# Nanobody design against a RelE/ParE family toxin

The target is a type II toxin-antitoxin system RelE/ParE family toxin from Synergistota.

Target sequence: MVNQGHQSIPSWIVVFSDETVLQEFNSIPIDLQASLTHVIEMIQDLGLTAVGMPYVKHVEEELWELRARAKSGIARGLYVTRSGRRVFILRVIHKKTQKLRRSDIDIARERARRVPG

Starting nanobody, numbered sequentially along the chain: DVQLVESGGGLVQAGGSLRVSCAASGRGFVIVAMGWFRQAPGKEREFVAAILLVPDRTYYADSVKGRFTISRDSAKNTVYLQMNSLKPEDTAVYYCAANEAFISKSRLKPSQYDYWGQGTQVTVSS

Predicted starting complex, target first:
């Protein structure tokens, strides 16, 4: 008998690494805020491992991105994971292009140094 | 850690108004939600109102809708609950709560909040 899912499996926790990231999230178009919120809710409800492409994509080293689409384009949330099922969002971007800029990655990596763990 | 301090509780007559405040100090990560819960003797702690900062939205329990207003002063890092048309059944200890994890409207339960204040007593006399 497989005992799955109903006992003391804590929810995944998604947080913003600082207030600048919160401001970035609040500055993107409302439809993209809603779509990215949906992806965040899936992570917290189902776990990060149950959420895959097209919602998450590896960037480099420890850095990953959340992806959300809406009429206004694409939103990206650069993140790292830490022990204890924690996701730290380090940068939120709305861009018309599909490519991340090196500067976005560098900003996220610098912010990652300040998160615990 | 985040510390929450409530103030403004007291005794008020039915039909009256009262404003309670919750000041947040210290910081863990980013606070994305603050809310008010209340507990009357012998009852479970129940949701009253919440303000979410992602996106900026307010939520109210049906029992207080239209009578209570939650608001935030970001400059003072303080959340307020304006309580109008108070009824004896509003008598309770009012607790401020805050959370760093992302919260949607479907997660307005006490178990979803990491930080709690000590509470402030509100008593509504008939």
């Amino acid at each position: 008998m497989v005992n799955q899912g109903h006992q003391s499996i804590p929810s995944w926790i998604v947080v913003f690494s600082d207030e600048t990231v919160l401001q970035e999230f609040n500055s993107i178009p409302i439809d993209l805020q809603a779509s990215l919120t949906h992806v965040i809710e899936m992570i917290q409800d189902l776990g990060l491992t149950a959420v895959g492409m097209p919602y998450v994509k590896h960037v480099e080293e420890e850095l990953w991105e959340l992806r959300a689409r809406a009429k206004s384009g694409i939103a990206r949330g650069l993140y790292v994971t830490r022990s204890g099922r924690r996701v730290f969002i380090l940068r939120v971007i709305h861009k018309k292009t599909q490519k991340l800029r090196r500067s976005d990655i560098d900003i996220a990596r610098e912010r990652a140094r300040r998160v615990p763990g | 850690d985040v510390q929450l301090v409530e103030s403004g509780g007291g005794l008020v007559q039915a039909g009256g108004s009262l404003r309670v405040s919750c000041a947040a100090s210290g910081r863990g990560f980013v606070i994305v939600a603050m809310g008010w819960f209340r507990q009357a003797p012998g009852k479970e702690r129940e949701f009253v109102a919440a303000i979410l900062l992602v996106p900026d939205r307010t939520y109210y329990a049906d029992s207080v809708k239209g009578r209570f207003t939650i608001s935030r002063d970001s400059a003072k890092n303080t959340v307020y609950l304006q309580m109008n048309s108070l009824k004896p059944e509003d008598t309770a200890v009012y607790y401020c709560a805050a959370n760093e994890a992302f919260i949607s409207k479907s997660r307005l339960k006490p178990s979803q909040y990491d930080y709690w204040g000590q509470g402030t007593q509100v008593t509504v006399s008939s």

All structures and outcomes here are a model's predictions, untested by experiment.

## Mutant 1

Q: What happens when the starting binder receives Phe29Trp and Arg107Gly?

A: Predicted binding is about the same, so the starting design remains the incumbent. In CDR1, Phe29 rests against target Phe88 and Pro116. The larger tryptophan also reaches target Val15 and Ser17, but binder Val54 loses touch with target Leu22. Position 107 makes no lasting contact either way.

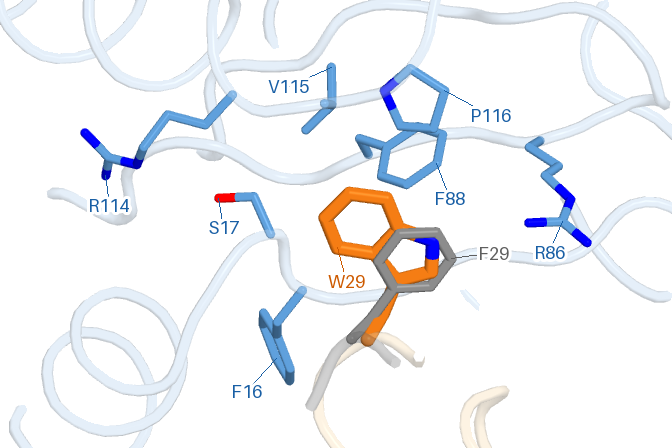
Phe29Trp near target Val15, Ser17, Phe88 and Pro116 is shown with the old side chain gray, the new one orange and target residues blue. Only one of the repeated predictions is pictured each time, with dashes for its possible hydrogen bonds; the text follows the consensus of the predictions, so the two can differ.

## Mutant 2

Q: How does the binder fare with Phe29Val, Ala101Glu and Phe102Trp?

A: It is less likely to bind, by the model, and the changes are dropped. In the incumbent's CDR3, Ala101 touches target Ile13, while Phe102 lies against target Phe16, Thr37 and Ile40. The mutant cannot be placed reliably. Added charge or bulk may suit this largely nonpolar patch poorly, though shrinking residue 29 could also matter.

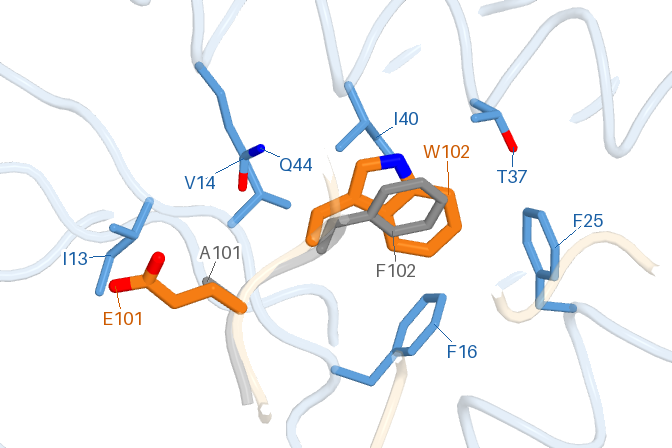
Phe102Trp and Ala101Glu, with target Ile13, Phe16, Thr37 and Ile40.

## Mutant 3

Q: What do Asp56Asn, Ser104Thr and Ser106Pro do together?

A: They are predicted to stabilize the complex, and this mutant becomes the incumbent. Ser104 in CDR3 simply touches target Glu41, whereas threonine also hydrogen-bonds to it and meets target Thr37. Binder Val30 gains a backbone hydrogen bond with target Phe16 as well. Positions 56 and 106 stay off the target. Threonine's combination of hydroxyl and methyl is a plausible cause, but it is not tested alone.

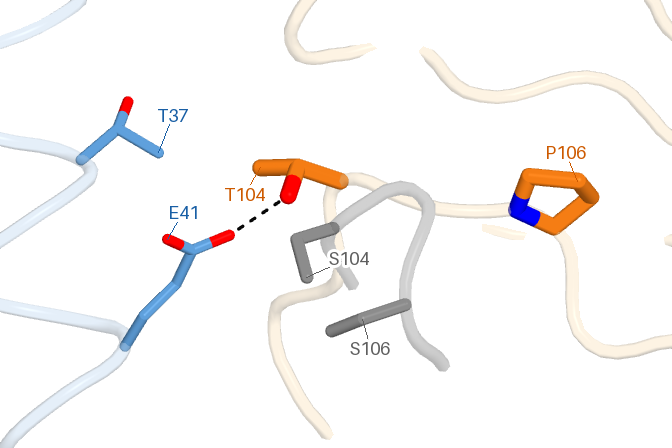
Ser104Thr and Ser106Pro, with target Thr37 and Glu41.

## Mutant 4

Q: How do Gly28Ser and Glu100Arg compare with the incumbent?

A: They leave predicted binding essentially level and are not kept. Binder Gly28 and Glu100 only graze the target. Ser28 settles against target Pro116 and Arg100 against target Ile13, while binder Val54 loses target Phe16. These gains and losses may cancel.

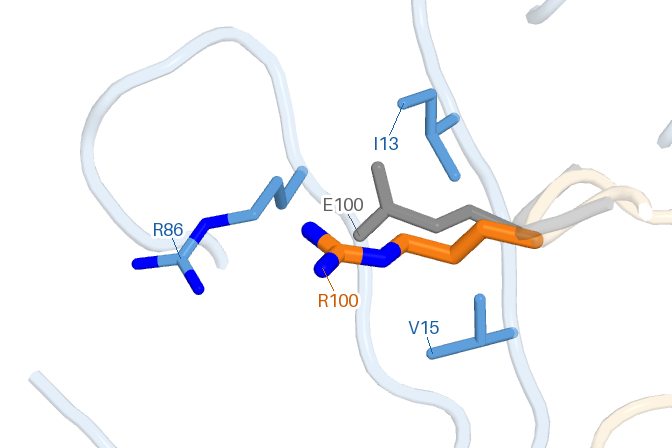
Glu100Arg, with target Ile13, Val15 and Arg86.

## Mutant 5

Q: What follows from Gly28Thr, Leu53Lys and Lys109Arg?

A: The model finds this mutant about as likely to bind, so the incumbent stays. In CDR2, Lys53 keeps leucine's contact with target Leu22 and forms a salt bridge with target Glu19. However, framework Arg72 loses its own bridge to that glutamate, so the new pairing may merely replace the old. Binder Val54 also loses target Phe16, and neither Thr28 nor Arg109 engages the target.

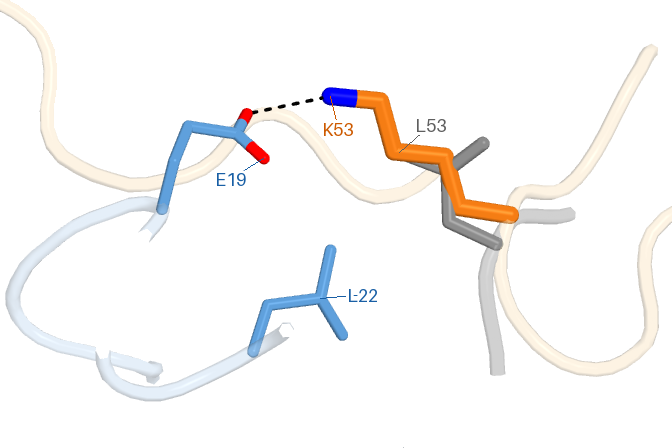
Leu53Lys, with target Glu19 and Leu22.

## Mutant 6

Q: What is the effect of Val30Ile, Glu100Val and Phe102Glu?

A: Predicted binding is far weaker, and the incumbent stands. Binder Val30 and Phe102 normally both touch target Phe16, and their backbones bond to those of target Phe16 and Val14, respectively. The mutant has no dependable bound structure. Burying a charge in place of the Phe102 ring is probably costly, although the other changes may contribute.

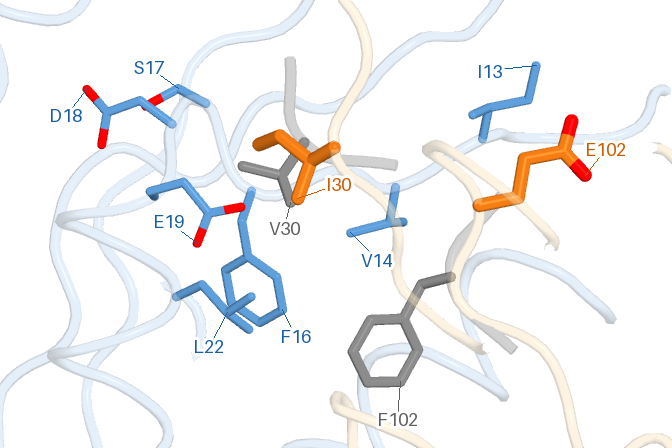
Phe102Glu and Val30Ile, with target Val14, Phe16, Asp18 and Glu19.

## Mutant 7

Q: What does Leu108Tyr do on its own?

A: It makes the design more likely to bind, by the model, and is carried forward. Neither leucine nor tyrosine at this CDR3 position holds a contact with the target, so the contacts do not explain the gain.

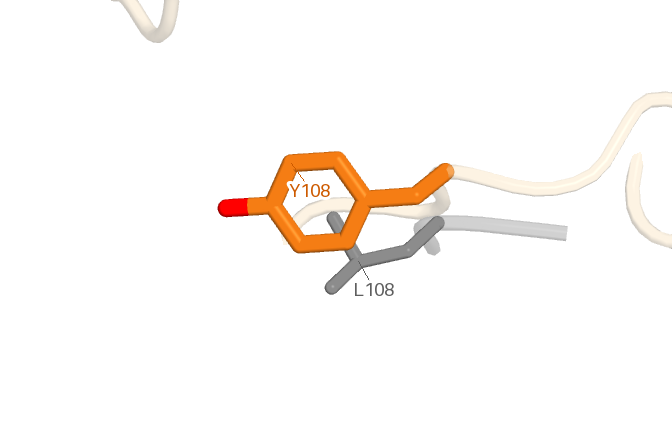
Leu108Tyr, with no target residue near enough to draw.

## Mutant 8

Q: How does the complex respond to Ile31Pro in the binder?

A: The change is predicted to destabilize it and is discarded. Residue 31 stays off the target in both forms, but its CDR1 neighbors suffer. Phe29 loses target Val15 and Phe88, and Val30 loses its backbone bond to target Phe16. Proline's restricted backbone probably reshapes the loop. New contacts from binder Glu100 to target Val15 and binder Phe102 to target Phe25 do not compensate.

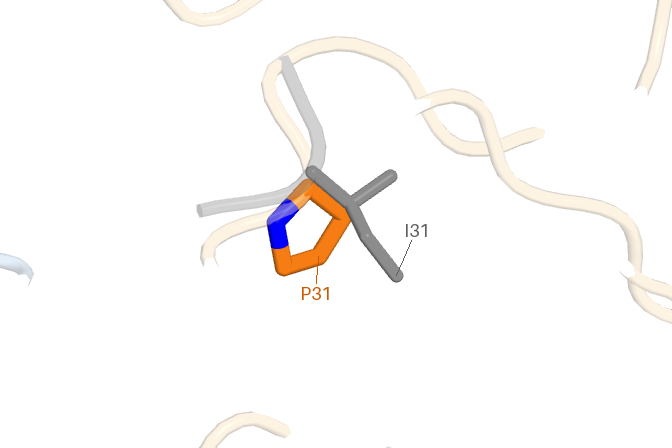
Ile31Pro, with no target residue within drawing range.

## Mutant 9

Q: What comes of Pro55Leu in CDR2?

A: Predicted binding hardly moves, so proline stays. Pro55 has no lasting target contact, whereas Leu55 touches target Gln33 and hydrogen-bonds through its backbone to target Asn26. Binder Leu53 also gains a backbone bond to that asparagine, and binder Phe102 gains packing against target Val14. Why these additions bring no clear benefit is not apparent.

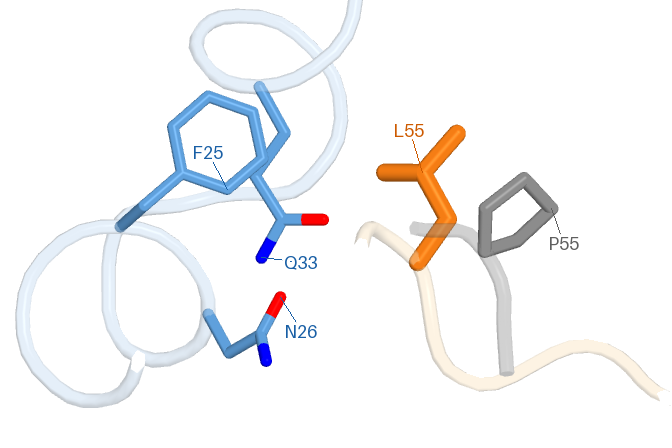
Pro55Leu, with target Phe25, Asn26 and Gln33.

## Mutant 10

Q: What if CDR3 takes Ala101Ile and Phe102Gln?

A: The design becomes far less likely to bind, by the model, and neither change is kept. No trustworthy bound arrangement emerges. Polar glutamine is probably a poor substitute for a ring lying against target Phe16 and Ile40, and isoleucine may crowd the spot where alanine meets target Ile13.

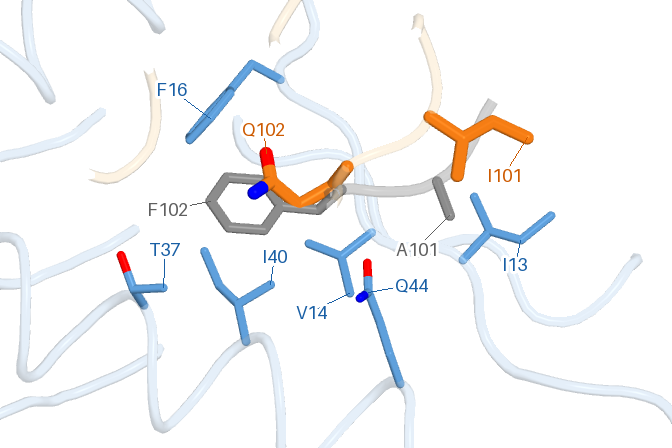
Phe102Gln and Ala101Ile, with target Ile13, Phe16, Ile40 and Gln44.

## Mutant 11

Q: Where do Val54Gly and Thr104Ile leave the design?

A: They are predicted to destabilize the complex greatly, so the incumbent remains. Binder Val54 normally leans on target Phe25, while Thr104 touches target Thr37 and hydrogen-bonds to target Glu41. Glycine removes a nonpolar side chain, and isoleucine removes a hydroxyl. Either loss could matter, but the mutant's placement is too uncertain to say.

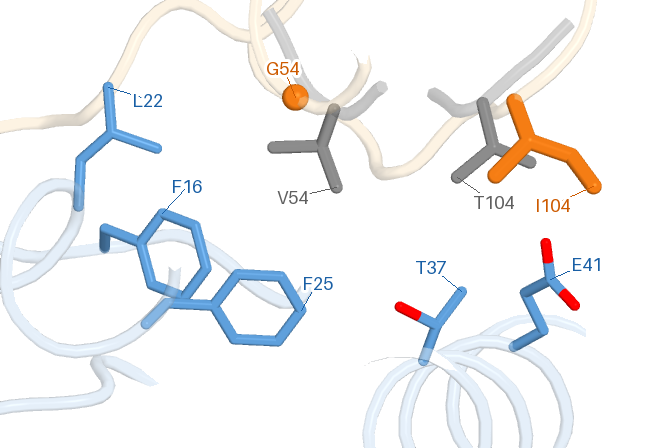
Val54Gly and Thr104Ile laid onto the incumbent's pose, with target Phe16, Phe25, Thr37 and Glu41.

## Mutant 12

Q: What results from Val32Pro, Tyr108Leu and Pro110Glu?

A: Much weaker predicted binding rules this mutant out. Val32 in CDR1 normally touches target Phe16, while positions 108 and 110 make no regular contact. The model finds no convincing way to seat the mutant. Proline may distort CDR1, but Tyr108Leu also undoes an earlier gain.

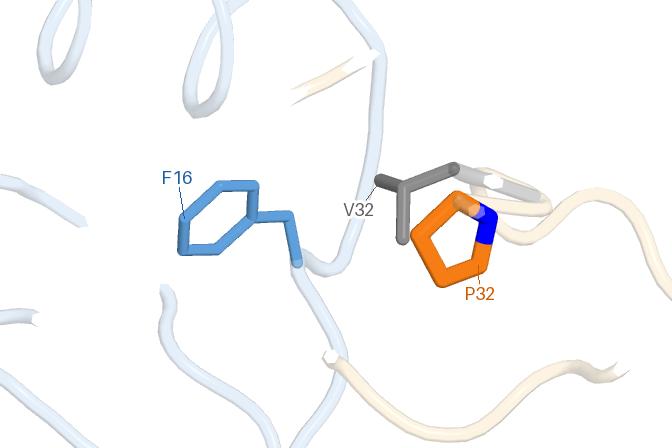
Val32Pro, with target Phe16.

## Mutant 13

Q: What happens when Val32Pro is paired with Asn56Asp?

A: Predicted binding is again far weaker, and the incumbent is unchanged. Pro32 lacks valine's contact with target Phe16, while residue 56 stays off the target in either form. Because mutant 12 shares it, the proline is the likelier cause, although neither mutant isolates it.

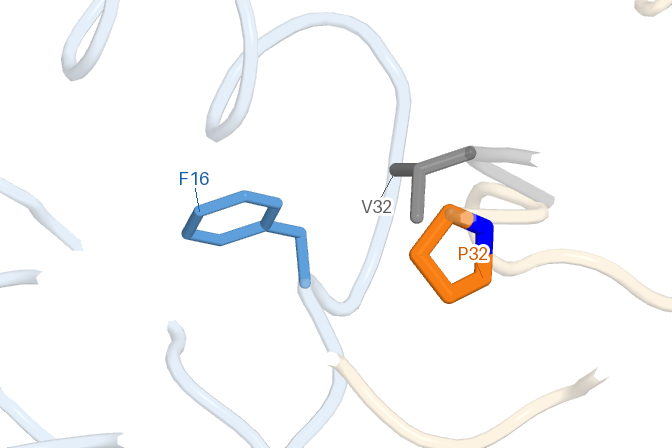
The Val32Pro site beside target Phe16.

## Mutant 14

Q: How does the binder fare with Phe102Ile and Tyr115Gln?

A: Predicted binding is stronger, making this the new incumbent. Ile102 preserves the backbone hydrogen bonds to target Val14 and Gln44 and the contacts with target Phe16 and Ile40. It gives up target Thr37 but nestles against target Val14 and Val15. A branched nonpolar side chain may fit this strand more closely than a ring. Binder residue 115 stays off the target, though an indirect contribution is possible.

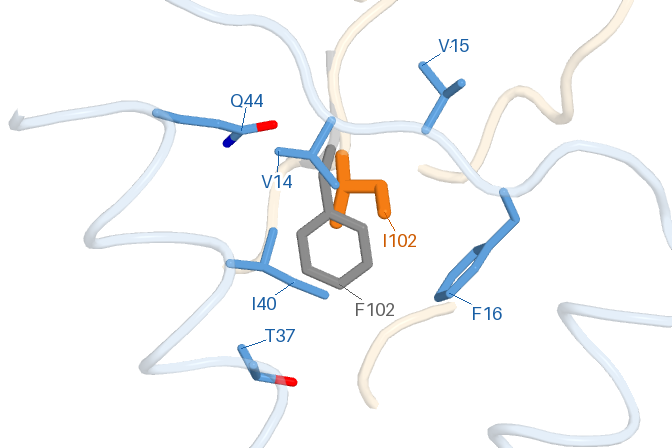
Phe102Ile, with target Val14, Val15, Phe16, Thr37, Ile40 and Gln44.

## Mutant 15

Q: What do Leu52Asn, Ile102Phe and Ile103Ser do together?

A: By the model, they make binding less likely, and they are dropped. Restoring Phe102 trades packing against target Val14 and Val15 for target Thr37. Binder positions 52 and 103 turn polar without engaging the target, so any effect of theirs is presumably indirect.

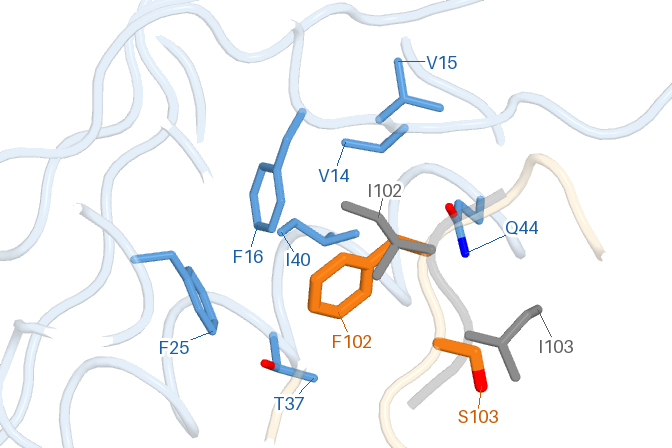
Ile102Phe and Ile103Ser, with target Val14, Val15, Phe16 and Thr37.

## Mutant 16

Q: What about Ile31Pro with Leu52Asn and Ile102Phe?

A: This combination is predicted to destabilize the complex and is not adopted. Phe102 makes the same trade as before. In CDR1, Phe29 loses target Phe88 and Val30 no longer rests against target Phe16. This echoes mutant 8 and suggests that Pro31 again disturbs its neighbors.

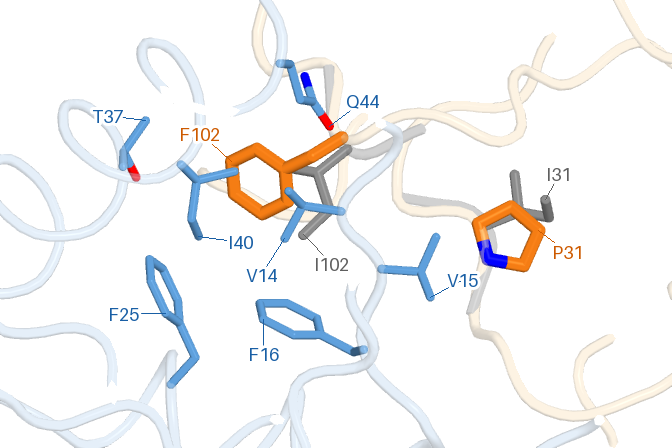
Ile102Phe and Ile31Pro, with target Val14, Val15, Phe16 and Ile40.

## Mutant 17

Q: What does Ile103Ser do alone?

A: It weakens predicted binding, so isoleucine stays. Neither side chain holds a target contact, yet neighboring Ile102 loses its backbone hydrogen bond with target Val14. Ile103 may help shape CDR3. That bond survives in mutant 15, which also carries Ser103, so its loss may be only part of the explanation.

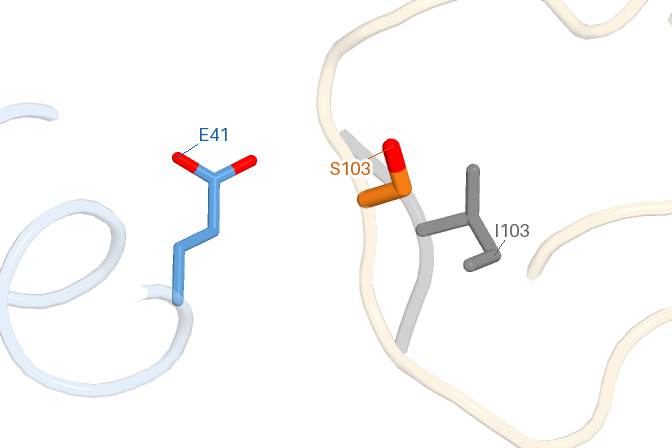
Ile103Ser, with target Glu41.

## What this target wants from a binder

The best design overall is mutant 14, which carries Asp56Asn, Phe102Ile, Ser104Thr, Ser106Pro, Leu108Tyr and Tyr115Gln. Its predicted binding is far stronger than the starting design's, with moderate confidence in the modelled interface.

Final sequence: DVQLVESGGGLVQAGGSLRVSCAASGRGFVIVAMGWFRQAPGKEREFVAAILLVPNRTYYADSVKGRFTISRDSAKNTVYLQMNSLKPEDTAVYYCAANEAIITKPRYKPSQYDQWGQGTQVTVSS

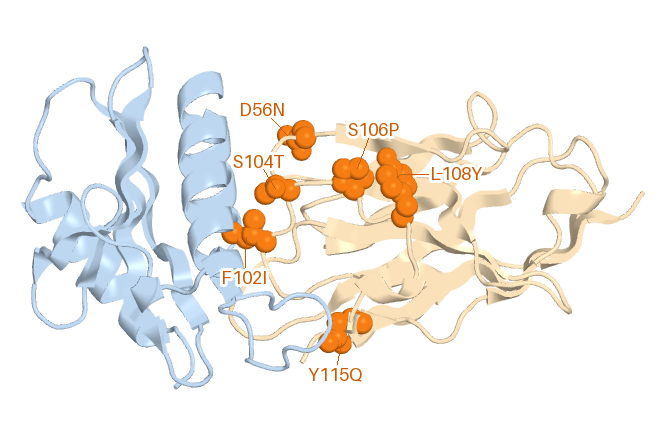
The whole final complex, with the target pale blue, the binder pale orange and side chains that differ from the start as orange spheres.

The predictions favor a binder that grips the target strand from Ile13 to Phe16 through backbone hydrogen bonds and nonpolar side chains. Binder Val30 and Ile102 supply both, supported by small Ala101, nonpolar Val32 and an aromatic residue at 29. In CDR2, nonpolar Leu53 and Val54 cover target Leu22 and Phe25.

Polar pairings complete the modelled interface. Binder Thr104 offers a hydrogen bond to target Glu41, while binder Arg72 and Glu100 form salt bridges with target Glu19 and Arg86, respectively. The model also prefers Ile103 to serine and Tyr108 to leucine, despite their lack of direct contacts.

The predictions argue against proline at binder position 31 and probably at 32. On the evidence of combined changes, they also disfavor charged, polar or oversized residues at 102, larger residues at 101, and stripping the side chain from 54 along with the hydroxyl from 104. They give little reason to add contacts at 28, 29, 53 or 55, where mutants that do so leave predicted binding about the same.